# Recognition of a DUF5615 protein by a designed minibinder

The target is a DUF5615 domain-containing protein, or possibly one domain of it, and the binder is a 68-residue miniprotein.

Target sequence: MKFVADENLDRQVVERLRGDGHVVWYVAEMAPGVSDQDVLNLANHEQAVLVTADKDFGELVFRQHLLSPGVILLRLTELLPTVKAEVLARAITGHMKEMAGNFVVVSHRAIRIRQSRT

Starting binder sequence: SELEKEFKKEQKELAKELKRIAKEAGSKIKITPKPDPFVYKLDSDDEKLWKIFEKKVEKLYKKFPGLQ

Computed backbone of the complex, before any changes:
């Protein structure tokens, strides 16, 4: 799959996704001055899912239909970065088809899928 | 084990409870039959409903810490 990872995601999460063969644009590796608009334009053009730990940003993007490929919200802040990477990688492997176009909340023990409203 | 058997029983009861609550709220829910992790899909933006479901799922896993 293709992902855009928000600048506040752990590098270990990004590296795991790349190691599993996914294409990841990591905002923390981008040039200074890249705006949220630029990130969203890239994600829509590439059909990449946004991965973020920022609930308010993820909710805004999803509710305002700013990103057709969908959003993954990570609620894993209490976990070690390598554990976060494992949890997300397993969630993608098991549920990739259900993630596209939806708002997906990944916690340690559950995956919650909210469908896009028209 | 007996602990794993009880955990699976409580997962099934939780799935039934979440379906009942969603239906009463006018929402549709789909739950993966063999969750690992527990996966549910709801057609609602009701944050109060999501918090109820999140708390119930969290409570289930706290009850069985040896299976985490």
């Amino acid at each position: 799959m293709k992902f855009v990872a928000d600048e506040n995601l752990d590098r270990q999460v990004v590296e795991r996704l790349r190691g599993d063969g996914h294409v990841v644009w990591y905002v923390a590796e981008m040039a200074p001055g890249v705006s949220d608009q630029d990130v969203l334009n890239l994600a829509n053009h590439e059909q990449a899912v946004l991965v973020t730990a920022d609930k308010d940003f993820g909710e805004l993007v999803f509710r305002q239909h700013l990103l057709s490929p969908g959003v993954i919200l990570l609620r894993l802040t209490e976990l070690l970065p390598t554990v976060k990477a494992e949890v997300l990688a397993r969630a993608i492997t098991g549920h990739m088809k259900e993630m596209a176009g939806n708002f997906v909340v990944v916690s340690h023990r559950a995956i919650r899928i909210r469908q896009s409203r028209t | 084990s007996e602990l794993e058997k009880e955990f699976k029983k409580e997962q099934k009861e939780l799935a039934k409870e979440l379906k009942r609550i969603a239906k009463e709220a006018g929402s549709k829910i789909k739950i993966t039959p063999k969750p690992d992790p527990f996966v549910y899909k709801l057609d609602s933006d009701d944050e109060k409903l999501w918090k109820i479901f999140e708390k119930k799922v969290e409570k289930l896993y706290k009850k069985f810490p040896g299976l985490q």

The site centres on a target strand running from A110 to Q115. It is rich in arginine: R112 and R114 lie within the strand, while R75, R109 and R117 sit in loops. In the starting design, the binder's second strand pairs with this strand, and its second helix meets several of the arginines. All structures and effects on binding described here come from computational prediction, not from measurement.

Each round makes one or more edits to the binder, starting from the best design so far, and is compared with that design.

## The second helix and the binder's loops

Round 1 combines L42N and E54W. In the binder's strand, L42 pairs its backbone with target I113, while E54 in the helix forms salt bridges with target R75 and R112. Predicted binding is greatly reduced, and the variant cannot be placed reliably on the target. Losing an acid between arginines is a plausible cause, but so is putting asparagine, a poor strand former, into the strand.

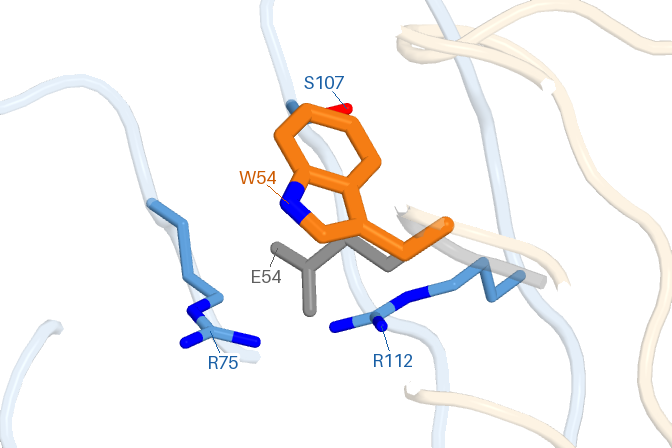
E54W near target R75, S107 and R112, with the variant overlaid on the earlier pose, the old side chain in gray, the new one in orange and target residues in blue. Here and below, any dashes link polar atoms that lie close in one sampled model; the text follows the consensus of the predictions, so the two can differ.

Round 2 pairs D36L with Y61M. The binder's loop residue D36 has no lasting target contact; Y61, in the helix, lies against target R109 and hydrogen-bonds to its backbone. The variant ranks far higher, and both edits are kept. L36 and M61 both rest against R109, and the M61 backbone hydrogen-bonds to it. Further along, binder K41 and L42 gain hydrogen bonds to target Q115. Nonpolar side chains probably suit the hydrocarbon stem of the arginine, although this round cannot divide the credit.

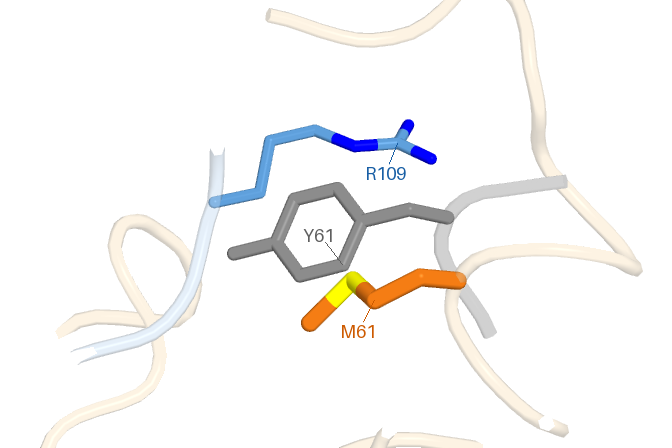
Y61M beside target R109.

Round 3 makes the edit S27A in a loop, where serine only grazes target R117. Predicted binding is improved, so A27 is carried forward. Alanine makes equally little contact, while binder E54 gains a salt bridge to target K55. A subtle shift in the binder may be responsible, since the local contacts offer no explanation.

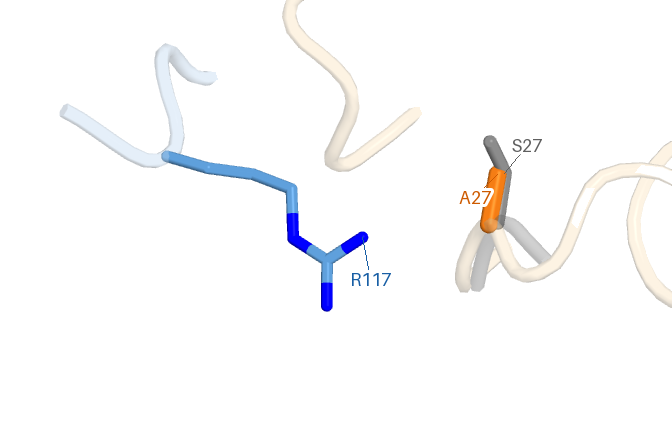
S27A beside target R117.

## The paired strands

Round 4 introduces L42Q and D43E. The L42 backbone pairs with target I113 and Q115, and D43 brushes target Q115, S116 and R117. The modelled interaction gets much weaker. Q42 keeps the pairing, but binder S44 loses its backbone hydrogen bonds to target R114 and Q115, as does binder G26 to R117. One or both edits may unsettle the end of the strand.

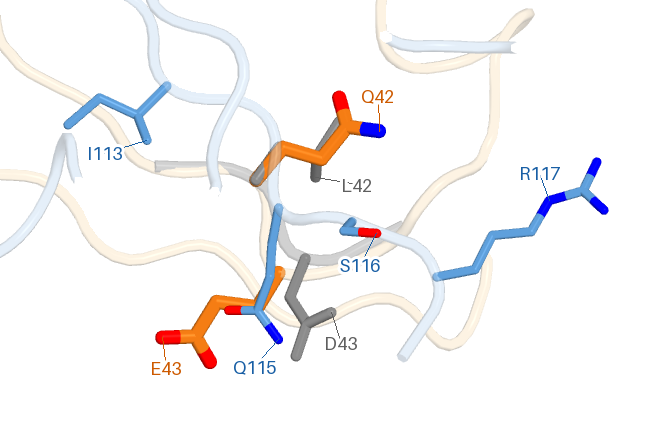
L42Q and D43E with target I113, Q115, S116 and R117.

In round 5 the edits are F38N and L42F. Both positions pair through the backbone, F38 with target R109 and I111, and L42 with I113 and Q115. This design ranks far lower, and no dependable bound arrangement emerges. The original side chains may help hold the strand in shape, though the two effects cannot be separated.

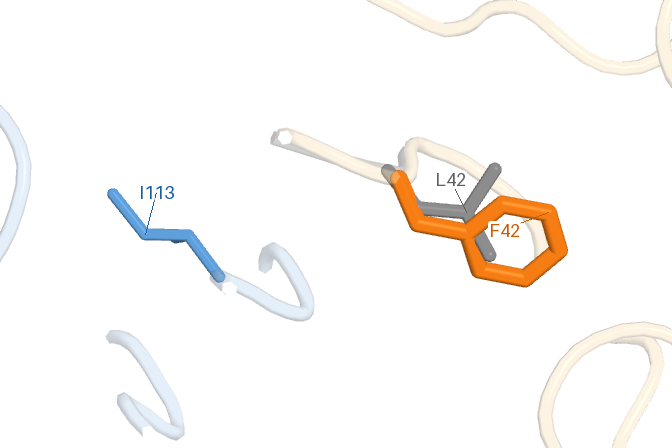
L42F beside target I113.

Round 6 joins K41F in the strand to L67A in the C-terminal loop. K41 lies across target I113 and Q115 and hydrogen-bonds to the latter; the L67 backbone bonds to target R109. Predicted binding is much weaker, leaving the binder's position uncertain. Phenylalanine cannot supply lysine's hydrogen bond, and alanine may leave the loop less supported, so either could contribute.

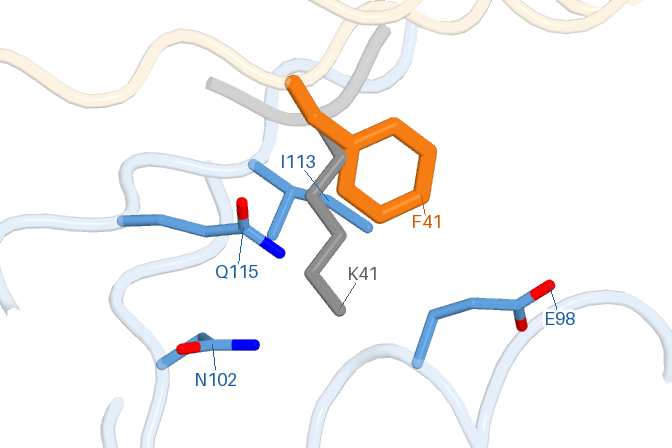
K41F with target E98, N102, I113 and Q115.

## The helix and the strand beside it

Round 7 tries M61Q with L67Y. Both original residues offer backbone hydrogen bonds to target R109, and M61 also lies against it. Together the edits are expected to hurt binding badly. Q61 bonds to target S107 instead, Y67 scarcely reaches R109, and binder F64 loses its own bond to that arginine. The arrangement around R109 appears to come apart.

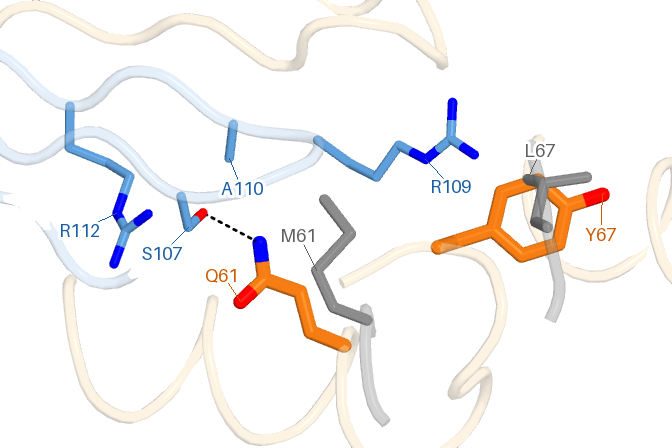
M61Q and L67Y with target S107, R109, A110 and R112.

Round 8 combines S44T and M61F. At the end of the strand, the S44 backbone bonds to target R114 and Q115, while M61 contacts R109. The variant ranks far lower. Those contacts survive, and F61 also reaches target A110, but binder Y40 and W50 lose their hydrogen bonds to target R112. Added bulk at either position may shift the fit across the site.

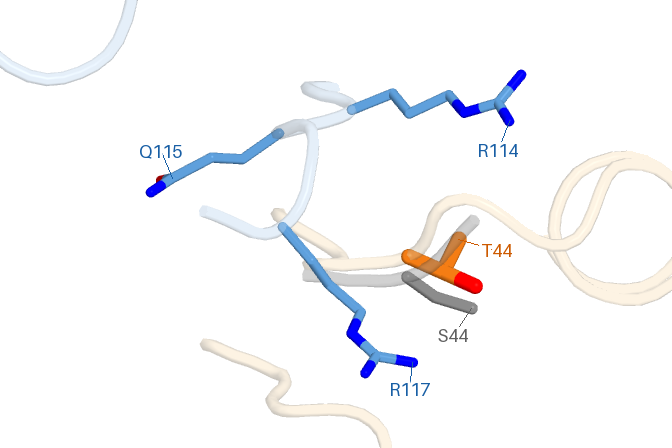
S44T with target R114, Q115 and R117.

Round 9 reverses a charge in the helix with K48E, where lysine has no regular partner on the target. Predicted binding is essentially unchanged, and the edit is not kept. Glutamate finds no partner either, which suggests that negative charge does little when it is out of reach of the arginines.

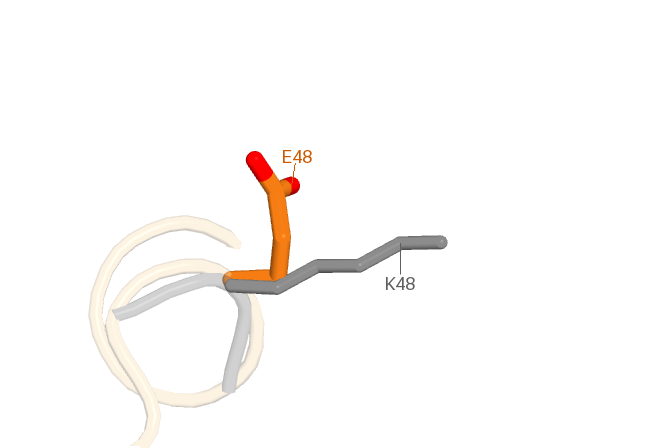
K48E, with no target residue near enough to be drawn.

The edit in round 10 is V39R, at a strand position where valine sits against target H95 and I111. Predicted binding is sharply reduced. Arginine retains those contacts and adds a hydrogen bond to H95 and a salt bridge to target E98. Elsewhere, however, binder Y40 and W50 lose their bonds to target R112, and binder D45 its bond to S116. A compact, beta-branched residue probably seats the strand better.

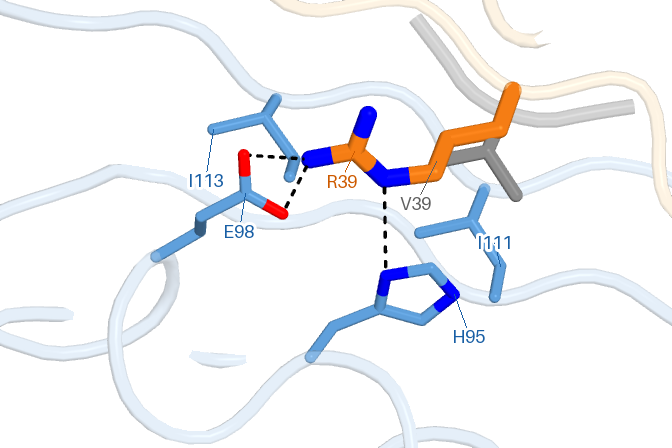
V39R with target H95, E98, I111 and I113.

## The margins of the interface

Round 11 makes the edit D46Q in the loop between strand and helix, where aspartate has only glancing contact with target R114. The modelled interaction gets far weaker, and the complex has no reliable geometry. So small a contact hardly explains this. Aspartate often stabilises turns and the starts of helices, and it may do so here.

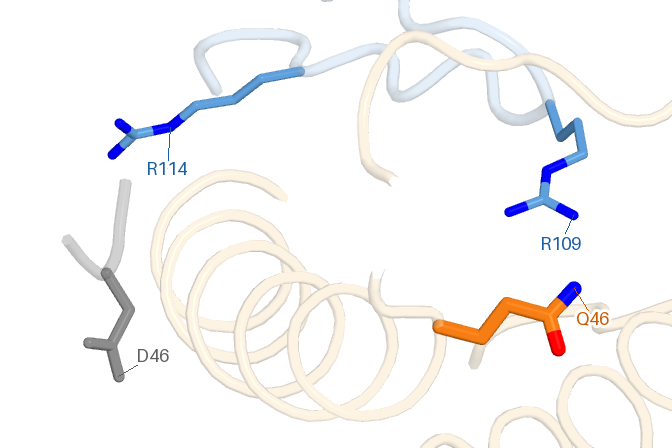
D46Q near target R109 and R114, with the variant overlaid on the earlier pose.

Round 12 tests E58S, at a helix position with no persistent target contact. The design ranks lower. Serine also stays clear of the target, and binder P37 loses contact with target I111. The contacts give no clear cause, though serine favors helices less than glutamate and removes a negative charge near a basic site.

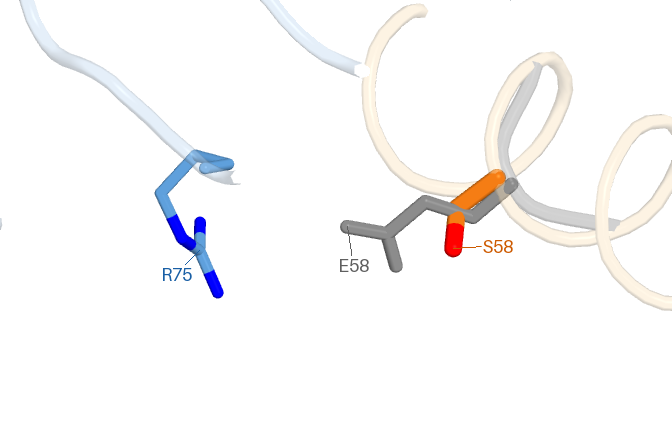
E58S near target R75.

In round 13, L67V shortens the loop residue whose backbone hydrogen-bonds to target R109. Predicted binding is stronger, and V67 joins the best design so far. The backbone bond remains, while binder P37 no longer rests on R109. Valine may suit the shape of the loop better, but no new contact accounts for the gain.

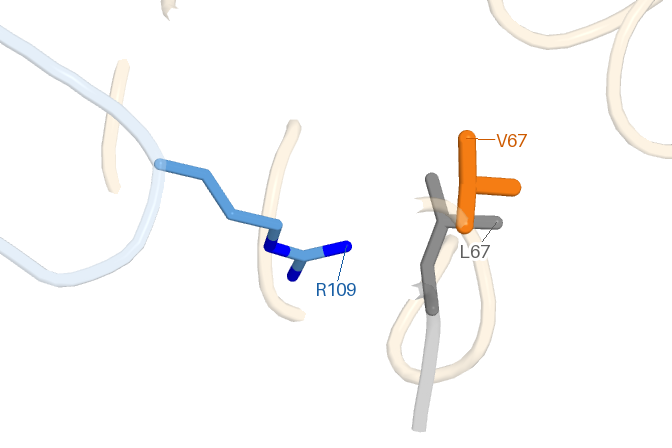
L67V beside target R109.

Round 14 brings D43L to the strand, where aspartate lightly touches target Q115, S116 and R117. The edit is expected to hurt binding. Leucine makes fuller contact with Q115 and R117, yet the backbones of binder S44 and D45 let go of target R114, and binder Y40 loses its bond to R112. The added packing seems not to repay the lost hydrogen bonds.

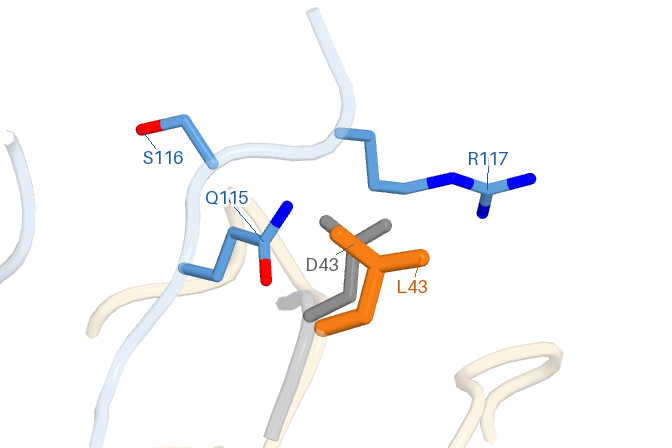
D43L with target Q115, S116 and R117.

## Around target R109 and R114

Round 15 applies L36D, returning the starting residue to the loop where leucine lies against target R109. Predicted binding is greatly reduced. Aspartate makes no stable target contact despite its complementary charge. Binder M61 loses its bond to R109, and binder D45 its bonds to target S116 and R117. This single edit shows that L36 matters in its own right, probably by covering the arginine's stem.

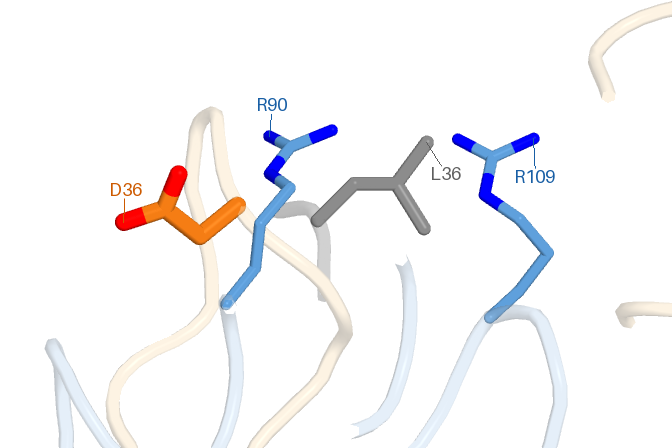
L36D with target R90 and R109.

Round 16 puts E47W into the helix, replacing a glutamate that forms a salt bridge with target R114. The variant ranks far lower. Tryptophan spreads over target E59, F62, R63, F103 and R114, but the salt bridge is gone, and binder K51 now sits near the like charge of target K55 while pairing with E59. Broader contact apparently cannot replace the charge partner for R114.

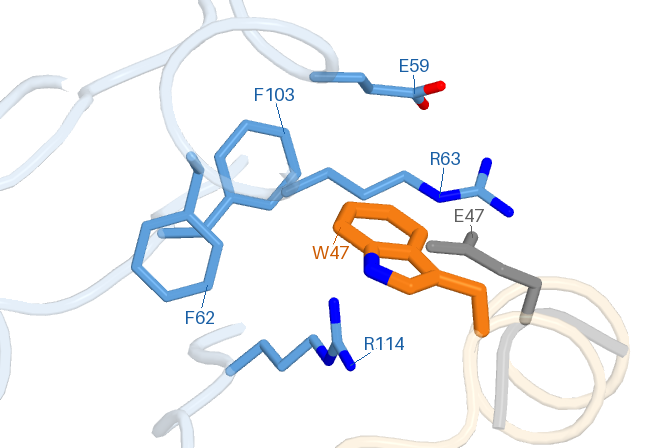
E47W with target E59, F62, R63, F103 and R114.

For round 17 the edit is F64E, in the C-terminal loop, where the phenylalanine's backbone hydrogen-bonds to target R109. The modelled interaction gets much weaker. Glutamate lies against R109 and forms a salt bridge, but the backbone bond disappears, along with hydrogen bonds to target R112 and R114. The aromatic ring may have organised the loop in a way that a charge pair cannot.

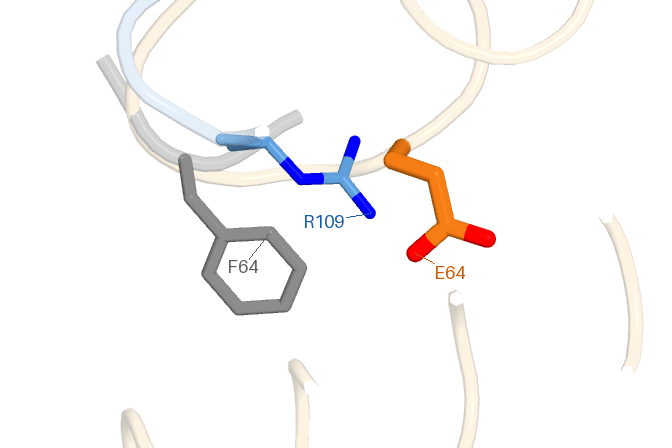
F64E beside target R109, with the earlier binder overlaid on the new pose.

Round 18 reverses a loop charge with D45K. Aspartate bonds to target R114 through its backbone, hydrogen-bonds to S116, R117 and T118, and rests against R117. Predicted binding is far weaker. Lysine merely skims R114, R117 and T118, and neighbouring binder S44 loses its backbone bonds too. A short hydrogen-bond acceptor seems to secure the target's tail, which a long, positive side chain is poorly suited to do.

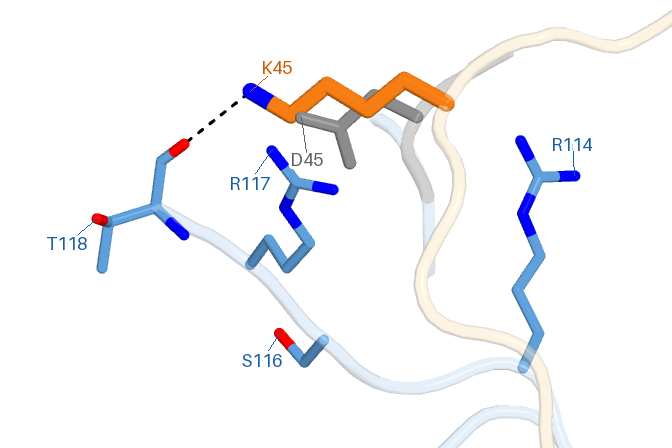
D45K with target R114, S116, R117 and T118.

Round 19 makes the edit W50F in the helix. Tryptophan covers target F103, R112, I113 and R114, and its backbone bonds to R112. The design ranks much lower. Phenylalanine reaches only R114, and binder Y40 also loses its hydrogen bond to R112. The smaller ring probably cannot span this surface.

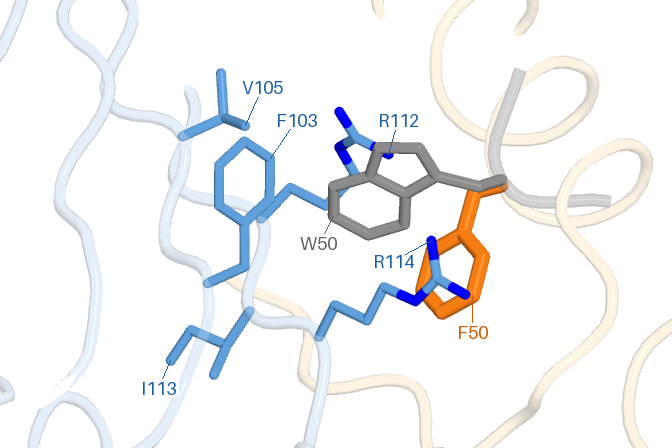
W50F with target F103, V105, R112, I113 and R114.

## The interface as a whole

The best design overall comes from round 13. It carries S27A, D36L, Y61M and L67V, and its predicted binding is much stronger than that of the start, with a confidently modelled interface.

Final binder sequence: SELEKEFKKEQKELAKELKRIAKEAGAKIKITPKPLPFVYKLDSDDEKLWKIFEKKVEKLMKKFPGVQ

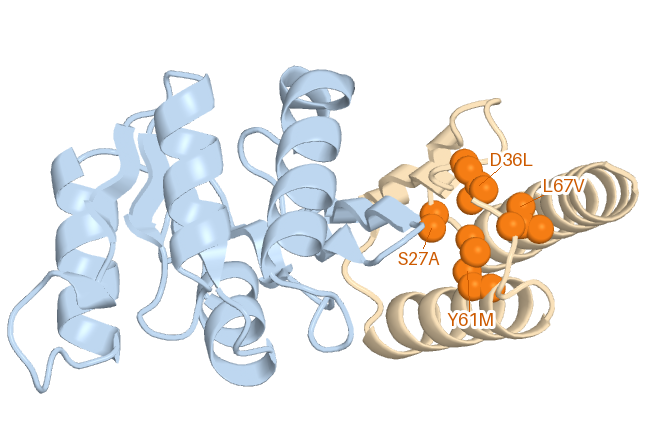
The final complex, with the target in pale blue, the binder in pale orange and side chains that differ from the start as orange spheres.

The predictions favor a binder that pairs a strand with target R109 to Q115 through the backbones of F38, Y40, L42 and S44. Along that strand, they prefer compact valine to arginine at position 39 and aspartate to leucine at 43. K41 and L42 are worth retaining, although they are only ever changed alongside other residues.

Around target R109, the predictions favor nonpolar binder residues: L36 and M61 for packing, and M61, F64 and V67 for backbone hydrogen bonds. Acids belong elsewhere, with binder E47 facing target R114, D45 holding the target's tail and, less certainly, E54 between R75 and R112. Binder position 50 needs the broad ring of tryptophan, while A27, D46 and E58 appear to help indirectly.

The changes to avoid are acids at binder positions 36 and 64, a positive charge at 45, a smaller ring at 50, and larger side chains that gain local contacts at the expense of the modelled hydrogen bonds and salt bridges to target R112 and R114.